# Design review: a helical minibinder against bacterial sigma-70

Target, from RNA polymerase subunit sigma-70: MCRIRDPSHGELDDGALLAASLGGGDAGRRAFEAIVRRHEGWLVRLTTYILGSQAEAEEVTQEVFLRAYRARGTFRGEATVRGWLRVIATRLAYNHRSSARARQRREYRVGELATTSTPDPRSRYEADDALVKVLAELSYPYREILLLRHLEELSLQEIAEVLDIGLSAAKMRLGRARVAFLERFKEKTDG

Starting binder, 63 residues: DEKLEEILEKFMKKIFKLILLIERWRENGGGSDSEKIYKEIKEALKEVKEMFDEYEKAKKENQ

Predicted complex (target, then binder):
Amino acid sequence: MCRIRDPSHGELDDGALLAASLGGGDAGRRAFEAIVRRHEGWLVRLTTYILGSQAEAEEVTQEVFLRAYRARGTFRGEATVRGWLRVIATRLAYNHRSSARARQRREYRVGELATTSTPDPRSRYEADDALVKVLAELSYPYREILLLRHLEELSLQEIAEVLDIGLSAAKMRLGRARVAFLERFKEKTDG
Amino acid sequence: DEKLEEILEKFMKKIFKLILLIERWRENGGGSDSEKIYKEIKEALKEVKEMFDEYEKAKKENQ
Repeated sequence: MCRIRDPSHGELDDGALLAASLGGGDAGRRAFEAIVRRHEGWLVRLTTYILGSQAEAEEVTQEVFLRAYRARGTFRGEATVRGWLRVIATRLAYNHRSSARARQRREYRVGELATTSTPDPRSRYEADDALVKVLAELSYPYREILLLRHLEELSLQEIAEVLDIGLSAAKMRLGRARVAFLERFKEKTDG
Repeated sequence: DEKLEEILEKFMKKIFKLILLIERWRENGGGSDSEKIYKEIKEALKEVKEMFDEYEKAKKENQ
């Protein structure tokens, strides 16, 4: 409170925007819409990595913001708004995938990230190809936990909660996933 | 072991940041920032290779 006396117009931080959204009316709506604009892009990207489908990710991301809006009064400022949204998004994406997977083989691809490459000599980077190949060759559980840890920067506690596994199990799977990544990375880059 | 784990954590973090840089570059589609982002990708790739070599050396020394 004491240090936030004089923000410039249009430069409110996320916490201030979320607090303003509690006020209701047009001002409250606009404050929350600013949060949506700031966070929608990366949330769609995160949920796409988990679901393997941008269309499904867009649906889940809408649900993320509905849930965040309903729960905005419970945000206590002990975490960043980005971190708070990430936990909601990851839980919803995981639950969405679990519901859809009941009777089907499931494959989450880094494909949205990996398959958007255009055949252009200057965009075909040797290390870029190696990274894509390594991620594609990992089992889904290993790829998933690496993305959660290193792309989305979740703590081991958050990962365990998202995946509905014990903390020790999350730690073990992360360790094994890292080893598998390194082995394949070395294989792809030796030469 | 703590040194090895620290190196691995930094390496993996840089790898995934590199993936994000590559995606920004592809999305930029030859725009004015495209060459700048590509230079960042090349520099990050060099760092990744150096970090991998550091990890392999540390792993060997712990054996």

The site was a largely helical surface with a hydrophobic centre, including target L131, L146, L147, L151, F181, L182 and F185, bordered by charged residues such as D128, R149, R178 and K186. The binder laid its first helix across this centre, with its second helix alongside. Every structure and outcome described here was computed, and none was measured.

## The first helix and the hydrophobic centre

Step 1 made E5→R and F16→W in the starting design, the initial template. E5 had formed a salt bridge with target R178, and F16 had sat among target L135, L146, L147, H150 and L151. The result was a predicted loss. No reliable pose emerged; charge repulsion at R178 or an oversized indole ring could each have been responsible.

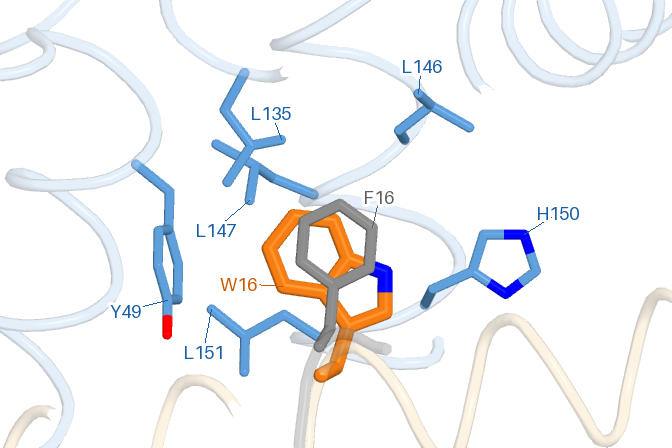
F16→W near target L146, L147, H150 and L151, with the old side chain gray, the new one orange and target residues blue. Only one of the repeated predictions is pictured each time, with dashes for its possible hydrogen bonds; the text counts only contacts that most of the models share.

Step 2 combined I22→R and R26→K. I22 had rested against target D128, while R26 had grazed target A114 and T116. Predicted binding was about level, and the template stayed. R22 paired with target D129, but binder E5 lost its bridge to target R178, so the changes may have cancelled.

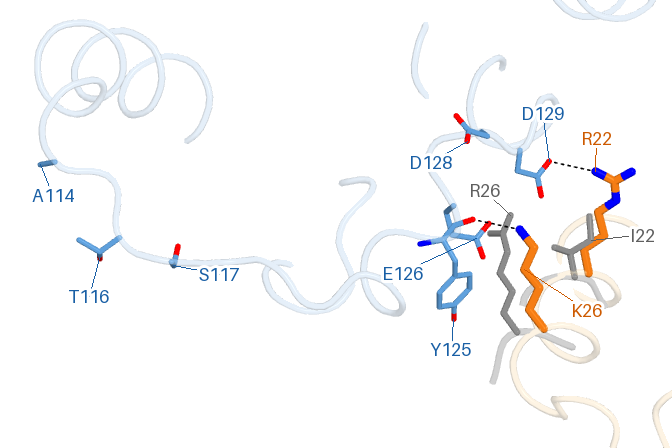
R26→K and I22→R near target A114, T116, E126, D128 and D129.

In step 3, E9→I replaced a glutamate bridging target R149 and R178, and F16→R replaced the ring in the leucine-rich pocket. A large predicted loss followed. The binder could not be placed with confidence, plausibly because the pair removed two salt bridges and brought a charge into nonpolar surroundings.

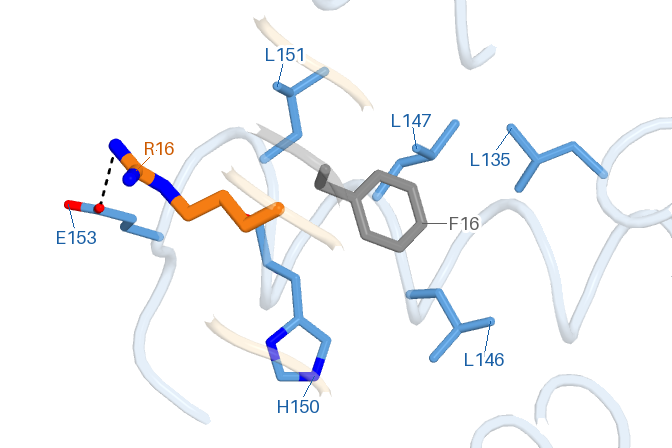
F16→R near target L135, L146, L147, H150 and L151.

Step 4 shortened the same glutamate with E9→D and added M12→Y, where methionine had contacted target L146, H150 and F181. This gave a predicted loss. The binder shifted: Y12 hydrogen-bonded to the backbone of target R178 but left L146, and D9 scarcely reached R178. Aspartate was probably too short for the original bridges, and the rigid ring may have fitted less easily than methionine.

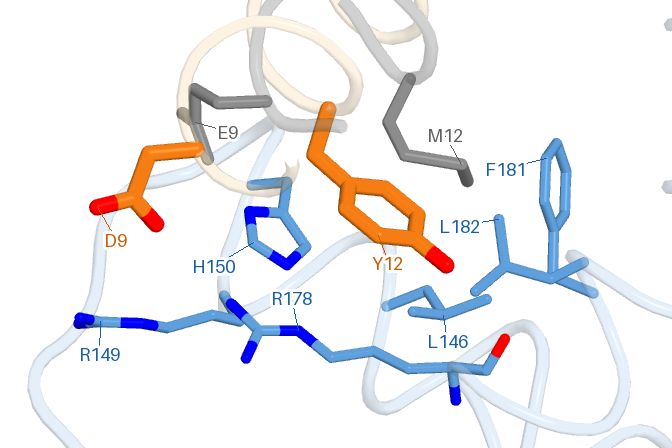
M12→Y and E9→D near target L146, R149, H150, R178 and F181.

Step 5 made E9→A, L20→I, W25→Y and R26→L. Besides the bridges of E9 and the light contacts of R26, these positions had supplied L20 against target L151 and W25 against target R122. The set brought a predicted loss. With no dependable pose, the cause remained open, although alanine could not have kept the salt bridges.

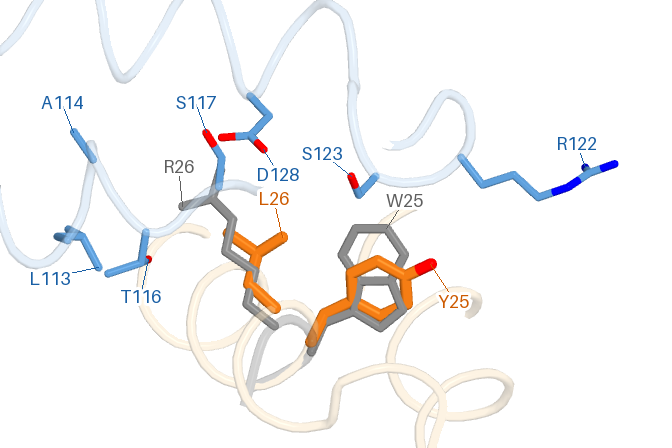
R26→L and W25→Y, overlaid on the template's pose, near target A114, T116 and R122.

## The flanks and the second helix

Step 6 paired L8→F with E56→L. L8 had lain against target R178 and L182, and E56, on the second helix, had bridged to target K186. The prediction was a loss. The pose was uncertain, leaving crowding by the ring and removal of the charge pair as possible explanations.

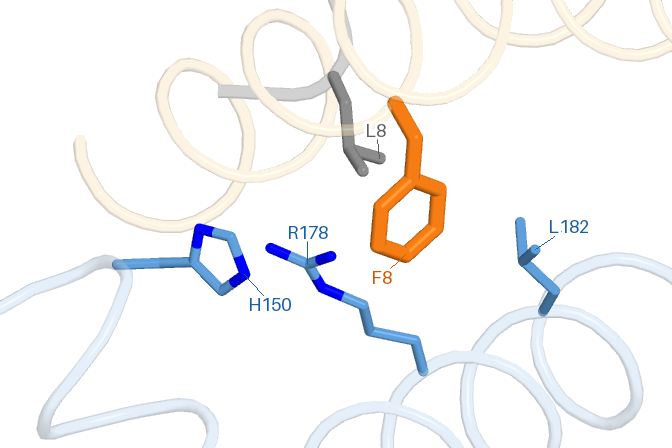
L8→F near target H150, R178 and L182.

Step 7 introduced F11→M, F16→Y, I22→L and E23→D. F11 had covered target L182 and F185, F16 had filled its pocket, I22 had met target D128, and E23 had brushed target Y49. Together they produced a predicted loss. No trustworthy pose was found; burying a tyrosine hydroxyl among leucines was one possible cost.

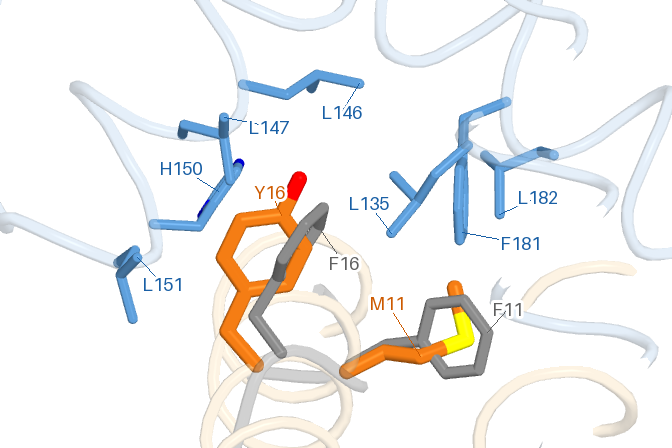
F16→Y and F11→M near target L146, L147, H150, F181 and L182.

Step 8 made F11→N and E23→M, again altering the ring on target L182 and F185 and the glutamate near target Y49. It registered as a predicted loss. The binder's position was unresolved, but a small polar asparagine would be expected to cover that hydrophobic patch poorly.

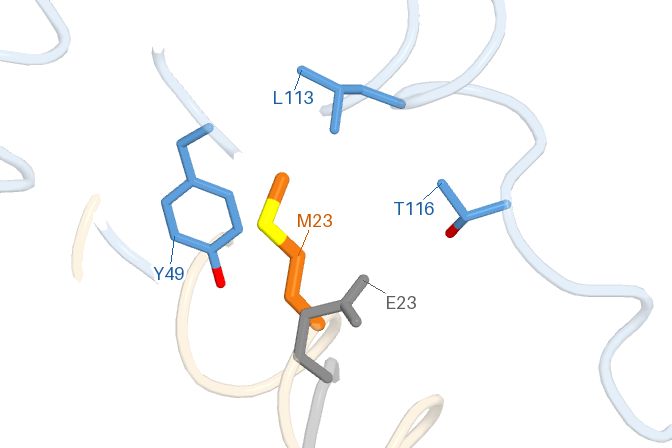
E23→M near target Y49, L113 and T116.

Step 9 tried I19→F and E56→W. I19 had only skimmed target L131 and L135, and E56 had paired with target K186. The prediction hardly moved, so neither was kept. F19 reached target Y49 and L131, while W56 lay on target L182 and K186. Added packing may have offset the missing salt bridge.

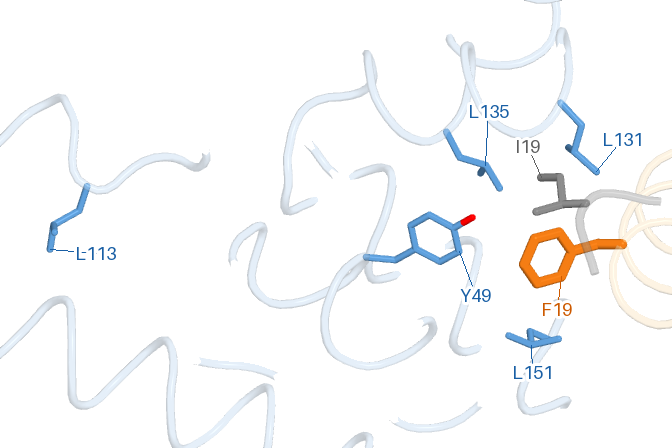
I19→F near target Y49, L131, L135 and L151.

Step 10 changed the second helix with I41→E and L45→M. I41 had lacked a steady partner, and L45 had touched target A127. There was no clear predicted gain or loss, and the template stood. M45 moved onto target L131 and F185, whereas E41 came just within reach of target D128, a like charge that may have countered any benefit.

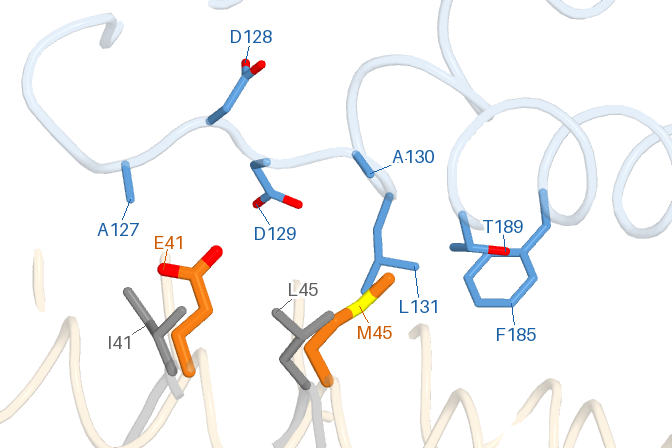
L45→M and I41→E near target A127, D128, L131 and F185.

Step 11 combined I19→L, at the loose contact with target L131 and L135, and L45→F, beside target A127. The pair gave a predicted gain and became the template. L19 settled against target Y49, L131 and L135, and F45 spanned target A127, F185 and T189. Binder F11 and I15 added packing, and K13 bridged to target E153. Fuller coverage of the hydrophobic surface was the likely reason, though neither mutation was tested alone.

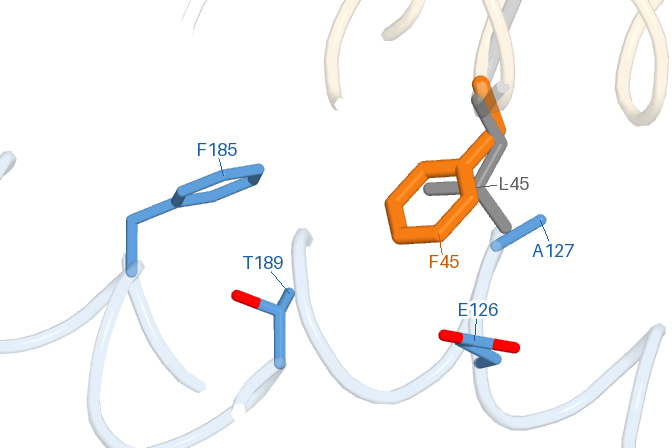
L45→F near target A127, F185 and T189, with the earlier binder overlaid on the variant's pose.

## The rim around the helical turn

Step 12 made W25→F, R26→N, E27→Y and V48→I. In the current template, R26 had bridged to target D128, W25 had grazed that same residue, E27 had brushed target G52 and Q54, and V48 had contacted target F185. The predicted loss was large. F25 found target Y125 and Y27 found target R38 and H39, but the binder shifted, losing the salt bridges from its positions 13, 26 and 56. The new ring contacts apparently did not repay that cost.

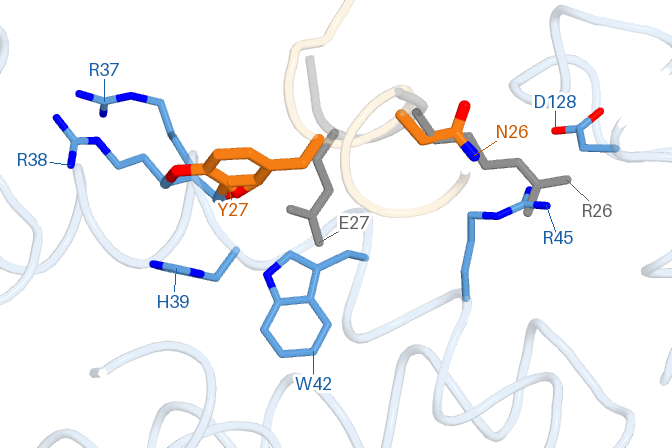
E27→Y and R26→N near target R38, H39, R45 and D128, with the earlier binder overlaid on the variant's pose.

Step 13 introduced L19→F and I22→M. L19 had contacted target Y49, L131 and L135, and I22 target D128 and L131. A predicted loss resulted. Both replacements kept the same partners, so local contacts did not explain it, although binder K13 lost its bridge to target E153.

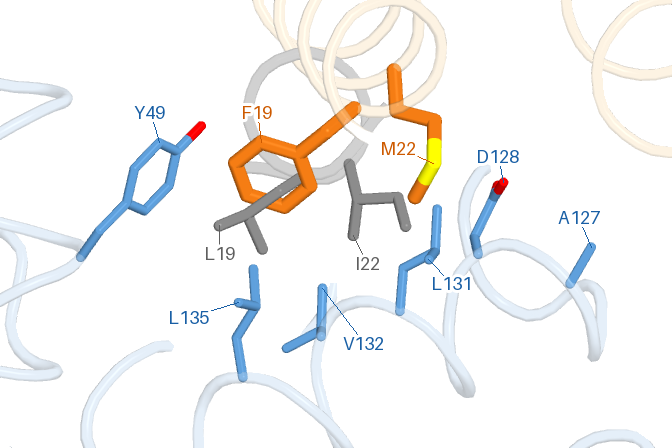
L19→F and I22→M near target Y49, D128, L131 and L135.

Step 14 combined E5→H, L20→F, Y38→F and K49→E. E5 had paired with target R178, L20 had touched target L151, Y38 had no stable contact, and K49 had hydrogen-bonded to the backbone of target T189. This was a large predicted loss, without a credible pose. Disrupted polar contacts or extra bulk at position 20 could have contributed.

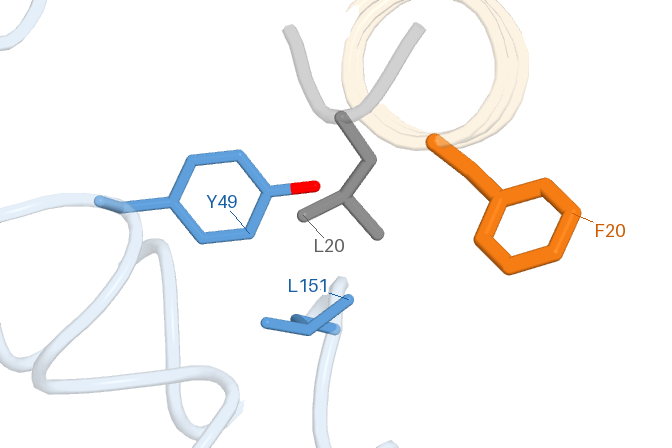
L20→F near target Y49 and L151.

Step 15 made E23→L and R24→K, at two positions without steady target contacts in the template. A predicted gain followed, and both were carried forward. L23 lay against target Y49, while K24 still had no regular partner. The contacts suggested a benefit from leucine covering the aromatic ring, but the two mutations were not separated.

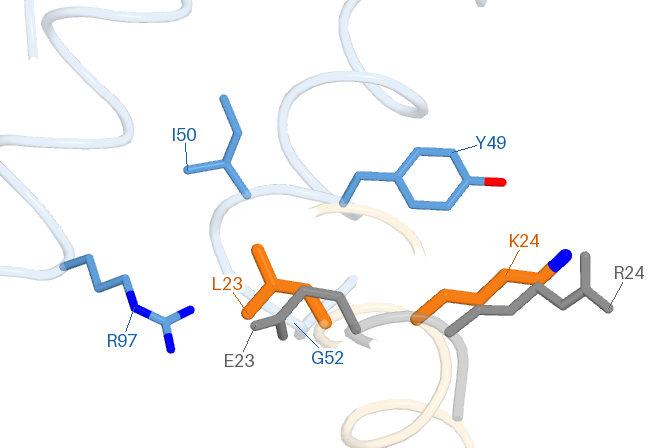
E23→L and R24→K near target Y49, I50, G52 and R97.

## Both ends of the interface

Step 16 paired Y38→D with F52→M. Y38 had leaned on target R124 and hydrogen-bonded to its backbone, and F52 had covered target L182, F185 and K186. The outcome was a predicted loss. D38 formed a salt bridge with target R124 and a hydrogen bond with Y125, but M52 no longer reached target L182. Binder E5 and E9 also lost their bridges to target R178, and these costs may have outweighed the new bonds.

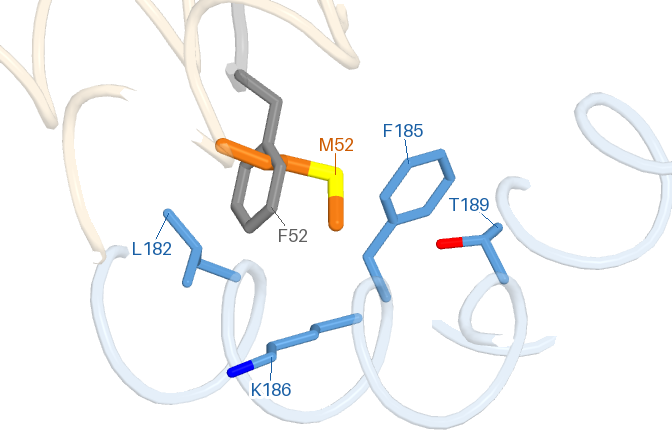
F52→M near target L182, F185, K186 and T189.

Step 17 repeated Y38→D and F52→M on the same template and added L20→E and R26→Y. L20 had contacted target Y49 and L151, while R26 had only skimmed target D128 and V132. The four yielded a large predicted gain and were kept. In a shifted pose, E20 bridged to target R86, and Y26 lay across target G41, W42 and R45, hydrogen-bonding to R45 and D128. D38 again engaged target R124 and Y125, and M52 reached target L182, although binder E5 and E9 lost their salt bridges. Comparison with step 16 pointed to L20→E and R26→Y as a pair, probably because they anchored the binder on a further part of the target.

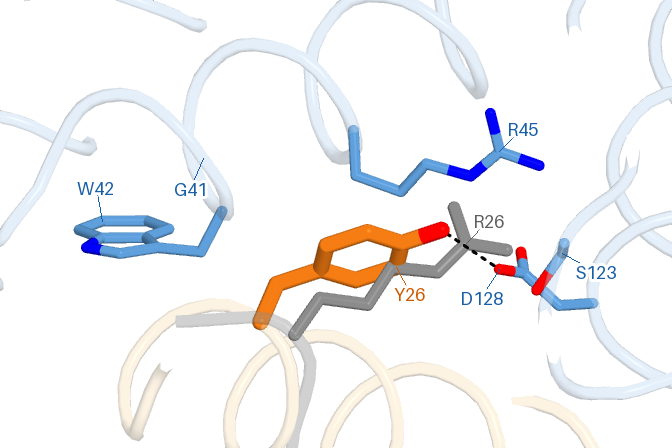
R26→Y near target G41, W42, R45 and D128, with the earlier binder overlaid on the variant's pose.

## The interface as a whole

The best design came from step 17 and represented a large predicted gain over the start. It carried I19→L, L20→E, E23→L, R24→K, R26→Y, Y38→D, L45→F and F52→M, and its interface was modelled with confidence.

Final binder: DEKLEEILEKFMKKIFKLLELILKWYENGGGSDSEKIDKEIKEAFKEVKEMMDEYEKAKKENQ

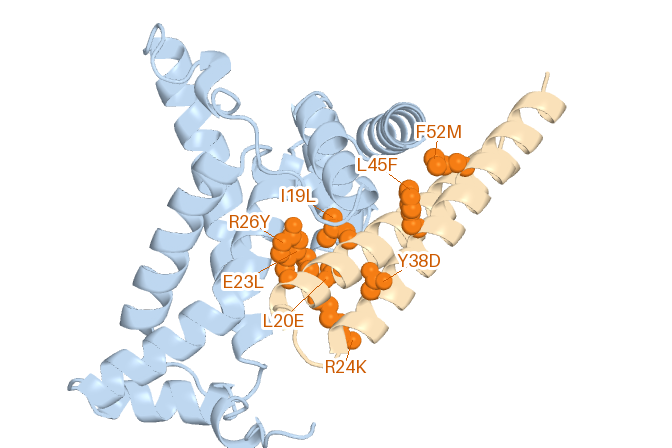
The final complex, with the target pale blue, the binder pale orange and side chains that differ from the start as orange spheres.

The predictions favored a continuous hydrophobic face, with binder L8, F11, M12, I15 and F16 over the target's leucines and phenylalanines. Leucines at binder positions 19 and 23 extended it to target Y49, and an aromatic F45 supported it at target F185. At the rim, the favored combination placed a tyrosine at 26, able to both pack and hydrogen-bond, and acidic side chains at 20, 27 and 38 opposite target R86, R82 and R124.

The predictions disfavored every variant that replaced binder F16 with a larger or more polar residue, removed the ring of F11 or altered E9, although each carried other mutations too. E9 ended up packing against target R178 without its salt bridges, so those bridges were not indispensable. Extra aromatic bulk was no general remedy, and new rim contacts were favored only in some combinations, with the hydrophobic centre still covered.